# Editing a minibinder against a TPD domain protein

The target is a TPD domain-containing protein from Methanosarcinales.

Target sequence: MDKKTYEQIYHQLNSIKDINRLSQEFSIGTGILSNIFHQKTVQAVKKYHYQVVRKAPDMLNSWRKGDTLLEIAQKHNFPAVLITSIILKEMGHKSKAIIKNPYLLQDLRLRNEVLQAMDNDFHYSPKAHAMQSMLGKMGEDIIHEWLIDCDIDFITESEMSNTQNTKTPDFLLHEPLTINGIPIKWVESKAVFADEREHNRYHEKQFKFYEELFGTGVVVYWYGLIDDICPGNYMIIDHTFFENPKYDVKKLIDSHM

Starting binder: MSEEEEFLEKAVALLAALIRKLRNGDIDPESRREIRRQIVRILWEIPRSGDPVFKFRLLKVIQ

Predicted structure:
Amino acid sequence: MDKKTYEQIYHQLNSIKDINRLSQEFSIGTGILSNIFHQKTVQAVKKYHYQVVRKAPDMLNSWRKGDTLLEIAQKHNFPAVLITSIILKEMGHKSKAIIKNPYLLQDLRLRNEVLQAMDNDFHYSPKAHAMQSMLGKMGEDIIHEWLIDCDIDFITESEMSNTQNTKTPDFLLHEPLTINGIPIKWVESKAVFADEREHNRYHEKQFKFYEELFGTGVVVYWYGLIDDICPGNYMIIDHTFFENPKYDVKKLIDSHM
Amino acid sequence: MSEEEEFLEKAVALLAALIRKLRNGDIDPESRREIRRQIVRILWEIPRSGDPVFKFRLLKVIQ
């Protein structure tokens, strides 16, 4: 994605309702835009979290006057589960335990409003976390099947984890595999859109160690990247490398209907 | 219903049907692997949608 286009999209992504409109305007997949919107939401939380926490007494008062937890979250333009956690703490509850199991609450109004907030938070709810974890696993499963189909010997992160506390890629290849004329020794899957900030964070925490330990590799950004990312001694690809006509979902649907 | 919504409804229906086939113990090992590959591709495509309501429905179907 060209940086100017990314900045235009980022500026206009202010709610979930913007995703379909911007997808049509820029001809970009809704999943890519949803991922960028999630990143924008996370950055806004980091920036404003302290200011929102300071309003906890006022927010609790609004709840006592009849506002729902979800309504309070909408008024503060902040994720509903985070607002719920702040208000529960102000009440004296163990917020993590209550969010894990809202049925610990005896107050039916509060319980139902916690459940409502959880069902309407697509960033910080337990369901949102479960979806993010599943996306990560699905990207790894596609790479796993691709390596098997290519008859490539490899060892997985899970298979390596019993040996040491070193940083390990998702896949370490026994012999170099050539992708686009480049021999690679490792593959790392990231089920995210990569801007410079996200890429630099992953490089500093993971990729620089993989290139030091194992040499040249490849990083997969399943939701795409901006064009001006400079890789280290590794290549960067997206989902289009793994497109396979045999497993095109539209064709799969047609073959079973 | 939009084209995306229709696609997602059909994809969820197919996913549910494939999961039911895997729960049948009469499937040979090669067919089981092929069905799992198809499930992985469908599961990848549905969450790539920007619609969080369909994403949460997907979690319910997998359970």

All structures and binding effects described here are computed, and none is measured.

## Helices 1 and 2 and the loop beyond

Candidate 1 edits the binder with L14->E/V40->F, and predicted affinity decreases. In the starting design, L14 rests against the target's L252, I253 and H256, while V40 meets the target's M138 and I142. The candidate cannot be placed reliably on the target, so its contacts are unknown. A charge among nonpolar side chains may be costly, and the phenylalanine ring may be too bulky.

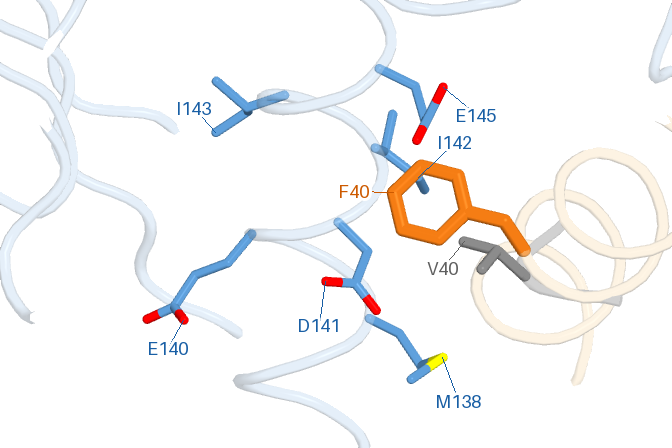
V40->F, overlaid on the earlier pose near target M138, D141 and I142, with the old side chain gray, the new one orange and target residues blue. Dashes in these pictures mark polar contacts in a single prediction; the description keeps to bonds found in a majority of the models.

Candidate 2, again made from the start, carries E4->Q/D51->N and is predicted to impair binding. The binder's E4 only grazes target N20, and its loop residue D51 has no lasting partner. Both edits replace a negative charge with a neutral amide. No dependable pose emerges, and the sparse original contacts do not explain the loss.

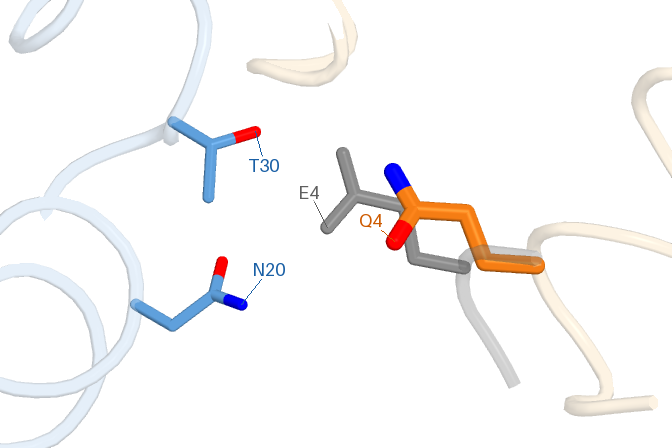
E4->Q with the target's N20 and T30.

With L43->W/G50->T, candidate 3 has weaker predicted binding. Binder L43 lies against target M138, whereas G50 sits in the binder's loop without a steady contact. The new placement is uncertain. Tryptophan could crowd the space beside the methionine, or threonine could restrict a loop that benefits from glycine's flexibility.

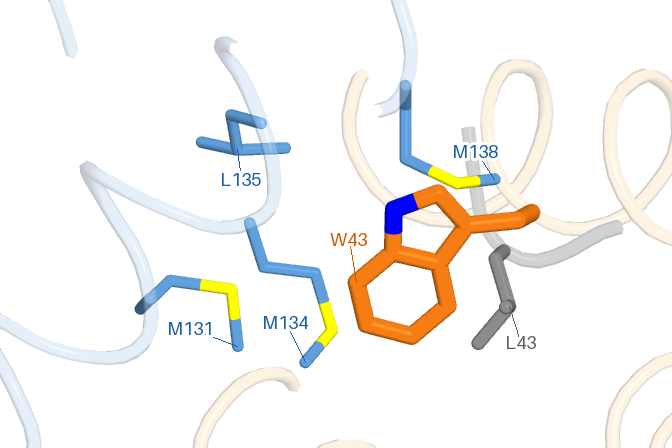
L43->W with the target's M131, M134, L135 and M138.

Candidate 4 introduces E34->Y/R37->S, and predicted affinity falls. The binder's E34 forms a salt bridge with target K246 and a hydrogen bond to target Y247. Its R37 pairs with target D149, and both side chains lean on that same tyrosine. Although the candidate's pose is unresolved, neither replacement is charged, so losing the salt bridges is a plausible cause.

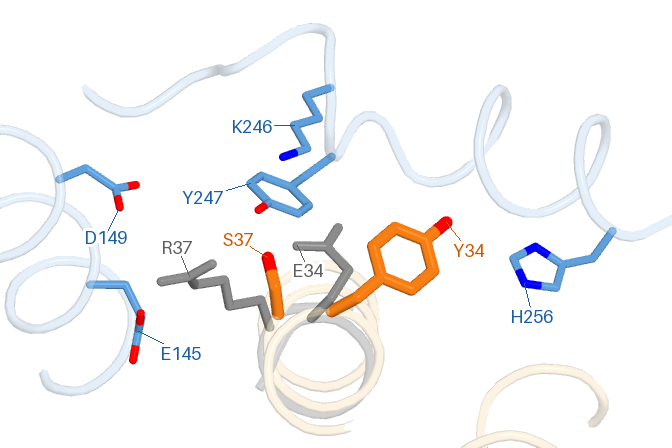
E34->Y/R37->S, overlaid on the earlier pose near target E145, D149, K246 and Y247.

Candidate 5, R37->M/G50->E, is predicted to impair binding. Methionine retains much of arginine's reach but cannot form a salt bridge with target D149, and glutamate adds charge to the loop while reducing its flexibility. Without a trustworthy pose, either explanation remains open. The starting sequence is still the working design.

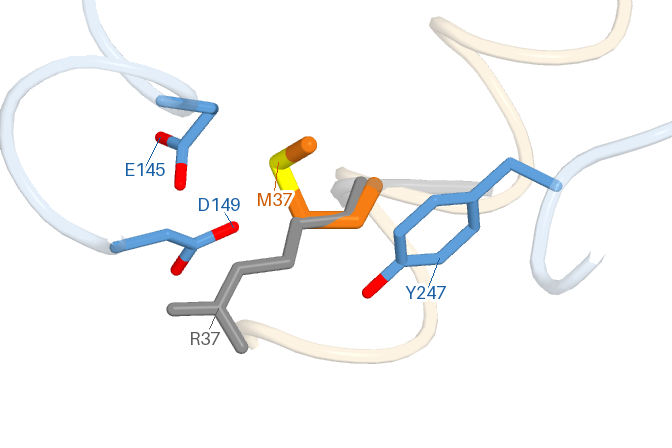
R37->M, overlaid on the earlier pose near target E145, D149 and Y247.

## The faces of helices 2 and 3

Candidate 6 combines R41->W/L58->F, and predicted affinity increases greatly. On helix 2, R41 hydrogen-bonds to the backbone of target F242 and touches target Y247. Tryptophan gives up that bond and settles against the target's I142, F242 and Y247, a largely nonpolar patch that should suit a broad aromatic ring. On helix 3, the switch to phenylalanine moves position 58's contact from target M131 to M134.

Elsewhere, binder I46 and P47 gain contacts with target V249 and M134, respectively, and the backbone of binder S49 hydrogen-bonds to target T30. Binder F7 loses target V249, and binder I62 loses target M134. Better hydrophobic packing probably explains the gain, though neither edit can be credited alone. Both enter the working design.

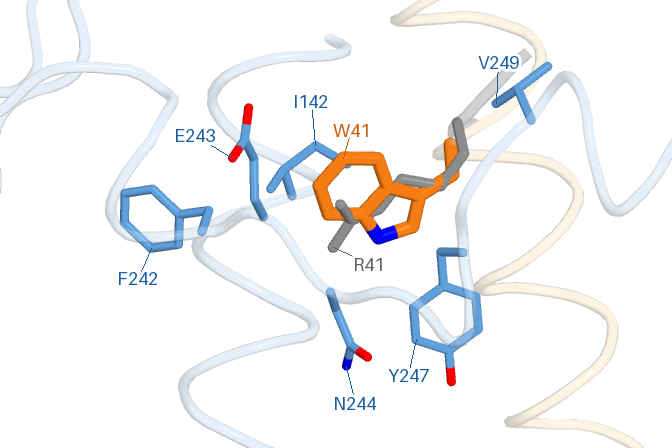
R41->W with the target's I142, F242, Y247 and V249.

Candidate 7 adds F56->A/K60->D, and predicted binding is much weaker. The binder's F56 nestles among target D121, F122, K127 and A128, while its K60 makes no consistent contact. The candidate has no reliable placement. Removing the ring is the more obvious suspect, since alanine cannot cover the same surface, but the charge reversal may also matter.

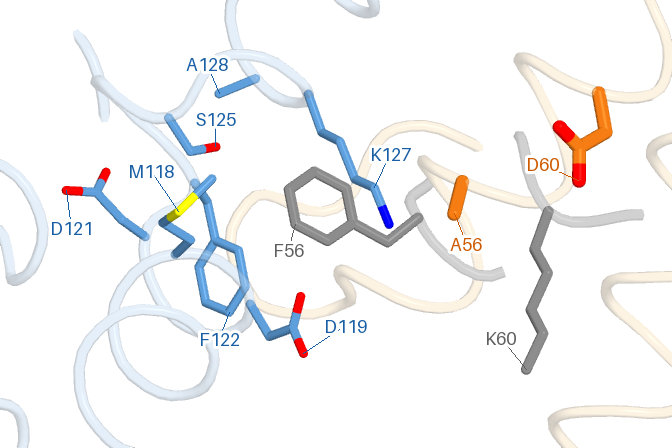
F56->A/K60->D with the target's D121, F122, K127 and A128.

For candidate 8, V40->I/L43->S, predicted affinity drops sharply. Isoleucine keeps valine's contacts with target D141 and I142 and also reaches target E145. Serine, however, only brushes target M138, where leucine sits snugly. The loss may come from uncovering that methionine, and the extra contact at position 40 does not rescue the pair.

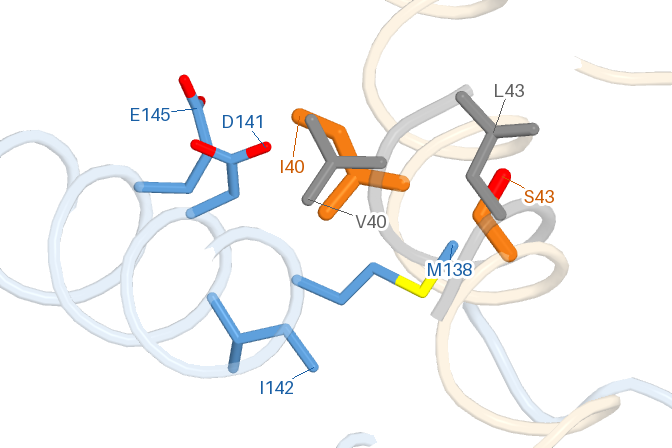
V40->I/L43->S with the target's M138, D141, I142 and E145.

Candidate 9 carries I42->V/F58->Y and is predicted to impair binding. Binder I42 touches target V249 and binder F58 touches target M134, but neither replacement holds a steady contact. The pose shifts: the binder's W44 gains target Y223, while its I46 leaves target V249 and its P47 leaves target M131 and M134. Valine may offer too little surface, or tyrosine's hydroxyl may fit poorly among methionines.

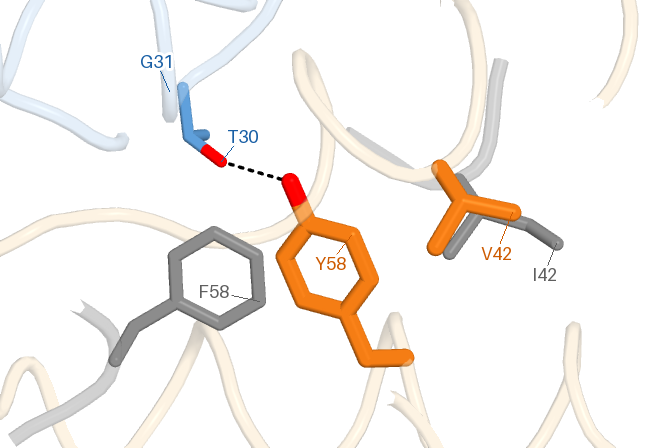
I42->V/F58->Y with target T30 and G31, the old binder overlaid on the new pose.

With E34->A/L59->E in candidate 10, predicted binding becomes far weaker. Alanine cannot reproduce E34's salt bridge to target K246 or its hydrogen bond to target Y247. Glutamate puts a charge where L59 lies along target K127 and M131. The binder adopts a different pose in which neither new residue steadily engages the target, perhaps because anchors on both helices are removed together.

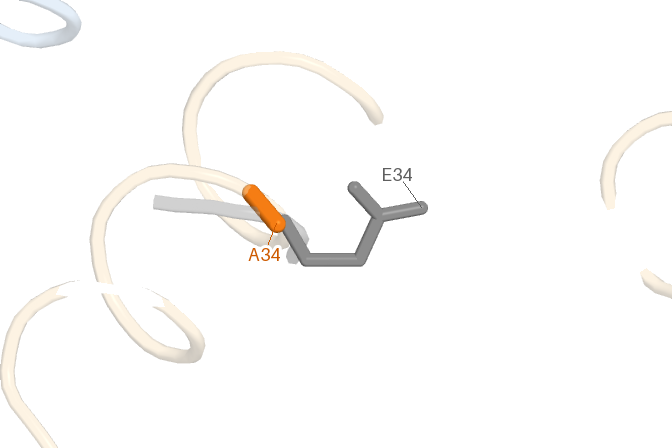
E34->A, with the old binder overlaid on the new pose and no target residue near enough to draw.

Candidate 11, E34->M/W44->L, is predicted to impair binding severely. Methionine loses E34's polar links and finds no stable partner. Binder W44 covers target M138, I142 and W222, whereas leucine, in a different pose, meets target I32, Y223 and H239 and forms a backbone hydrogen bond with target G31. These new contacts apparently cannot make up for losing the large ring and the charge together.

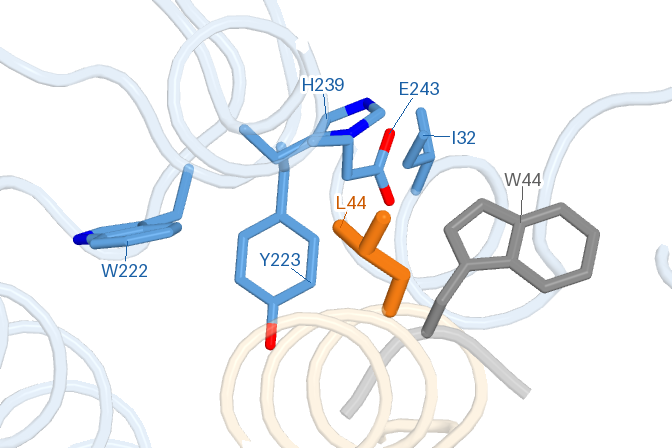
W44->L with target I32, W222, Y223 and H239, the old binder overlaid on the new pose.

Candidate 12 makes the edits W41->L/I46->L, and predicted affinity decreases. The binder sits differently, with position 46 moving from target V249 to M131. Leucine at 41 keeps none of tryptophan's contacts with target I142, F242 and Y247. This suggests that the patch needs a large ring as well as hydrophobicity, although the second edit and altered pose cloud the comparison.

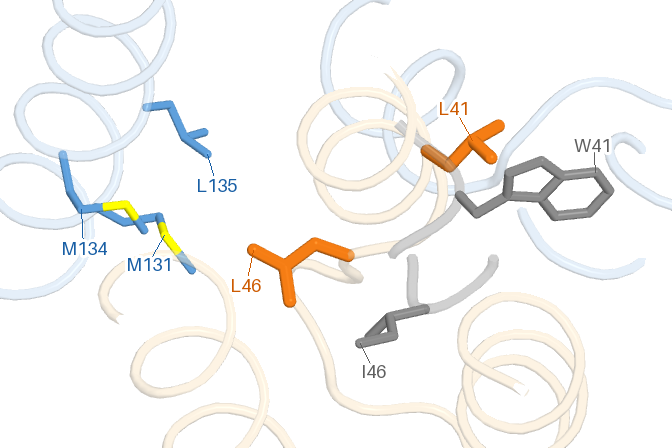
W41->L/I46->L with target M131, M134 and L135, the old binder overlaid on the new pose.

In candidate 13, R36->E/E45->F gives much weaker predicted binding. Binder R36 only skims target E145, and binder E45 rests on target V249. Glutamate at 36 might repel the target's glutamate, and a ring at 45 might not fit despite its nonpolar neighbor. The new pose is uncertain, and the old contacts hardly account for so large a loss.

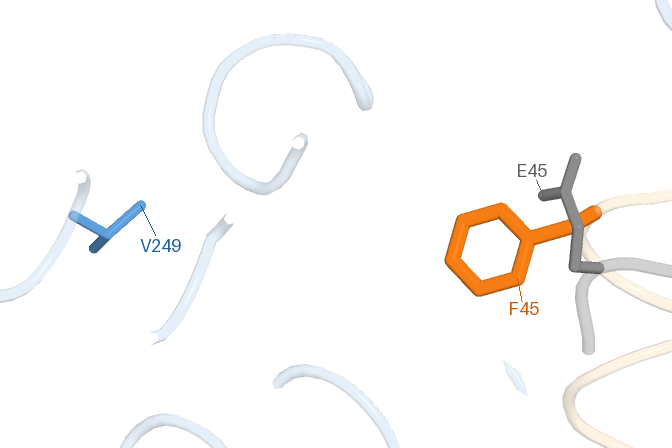
E45->F with the target's V249.

## The loop-side turns of helix 2 and their neighbors

Candidate 14 pairs P47->G/F56->S, and predicted affinity decreases steeply. Glycine exchanges proline's contacts with target M131, M134 and L135 for a backbone hydrogen bond to target Y223. Serine gives up F56's broad packing and makes only glancing contact with target K127 and M131. Helix 1 picks up contacts with target K250 and D254, but binder E34 loses its salt bridge and binder R37 leaves target Y247. As in candidate 7, the missing ring is a likely contributor.

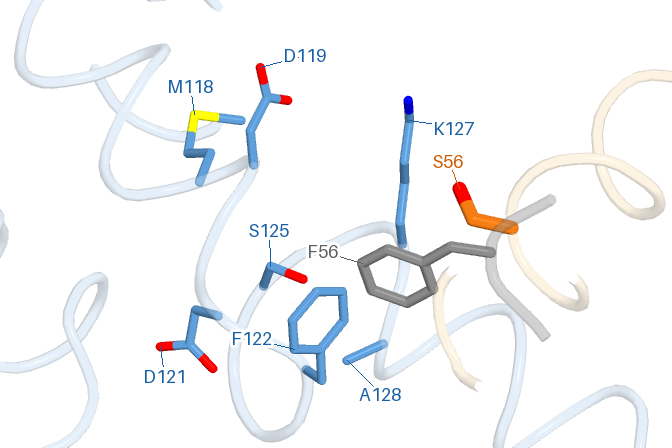
F56->S with the target's D121, F122, K127 and A128.

Candidate 15 pairs P47->G/R48->K, and predicted binding is stronger. The glycine backbone again bonds to target Y223. Where R48 leans on that tyrosine, K48 makes a backbone-to-backbone hydrogen bond with target G31. The bond to target T30 passes from binder S49 to G50. The binder's W44 gains target Y223 and its F7 gains target K250, while its K10 and I46 lose target M257 and V249, respectively.

Glycine has the backbone NH and flexibility that proline lacks, which may let this segment fit more closely. Its contribution cannot be separated from lysine's, but the result strengthens the suspicion of F56->S in candidate 14. Both P47->G and R48->K join the working design.

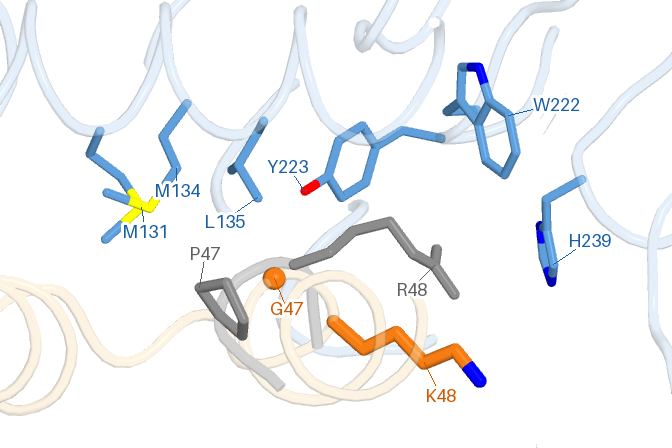
P47->G/R48->K with the target's M131, M134, L135 and Y223.

Candidate 16, I42->V/L43->S, is predicted to impair binding. Valine still reaches target V249, but serine keeps only target M138, where leucine also covers M134. Binder F58 gains target M138 as binder W44 loses it, and binder F56 slips from target D119 and D121. Together with candidate 8, this suggests that a small polar residue serves these methionines poorly, though L43->S is never tested alone.

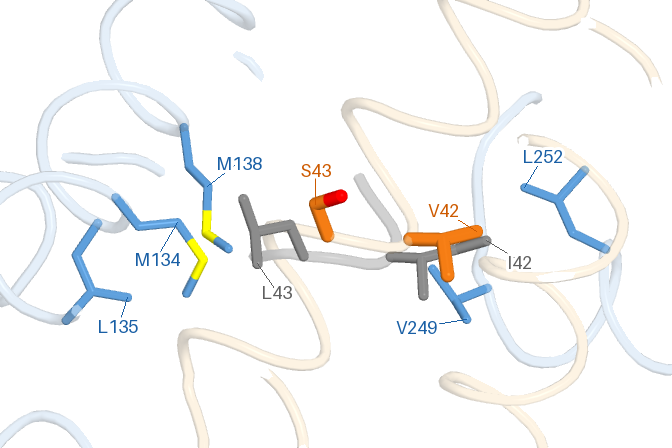
I42->V/L43->S with the target's M134, M138, V249 and L252.

## The whole interface

The best design is candidate 15, which carries R41->W/P47->G/R48->K/L58->F relative to the start. Its predicted binding is far stronger than the starting binder's, and its interface is modelled with confidence.

Final binder: MSEEEEFLEKAVALLAALIRKLRNGDIDPESRREIRRQIVWILWEIGKSGDPVFKFRFLKVIQ

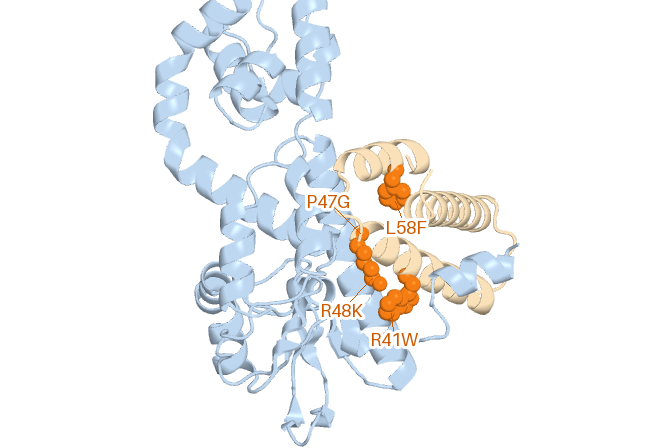
The final complex, with the target pale blue, the binder pale orange and side chains that differ from the start as orange spheres.

The predictions favor a hydrophobic center with polar contacts at its edges, though paired edits make each position's preference an inference. On binder helix 2, they favor large aromatic rings: W41 against target I142, F242 and Y247, and W44 against target M138, W222, Y223 and H239. Aliphatic V40, I42 and L43 fill in around those rings. On helix 3, binder F56 covers the patch around target F122 and K127, while binder F58 and L59 meet target M131 and M134. Helix 1 adds nonpolar F7 and L14 near target I253.

At one edge, the favored binder has an acidic residue at 34 for target K246 and a basic one at 37 for target E145 and D149. Near the loop, its G47, K48 and G50 offer backbone hydrogen bonds to target Y223, G31 and T30, respectively.

The predictions argue against shrinking the binder's rings at 41, 44 or 56, putting charges at 14 or 59, neutralizing 34 or 37, and replacing G50. Added bulk is no general remedy, since candidates with aromatic rings at 40, 43 or 45 all have weaker predicted binding. What they favor is nonpolar side chains sized to each patch, paired charges at the rim and a flexible backbone around the loop.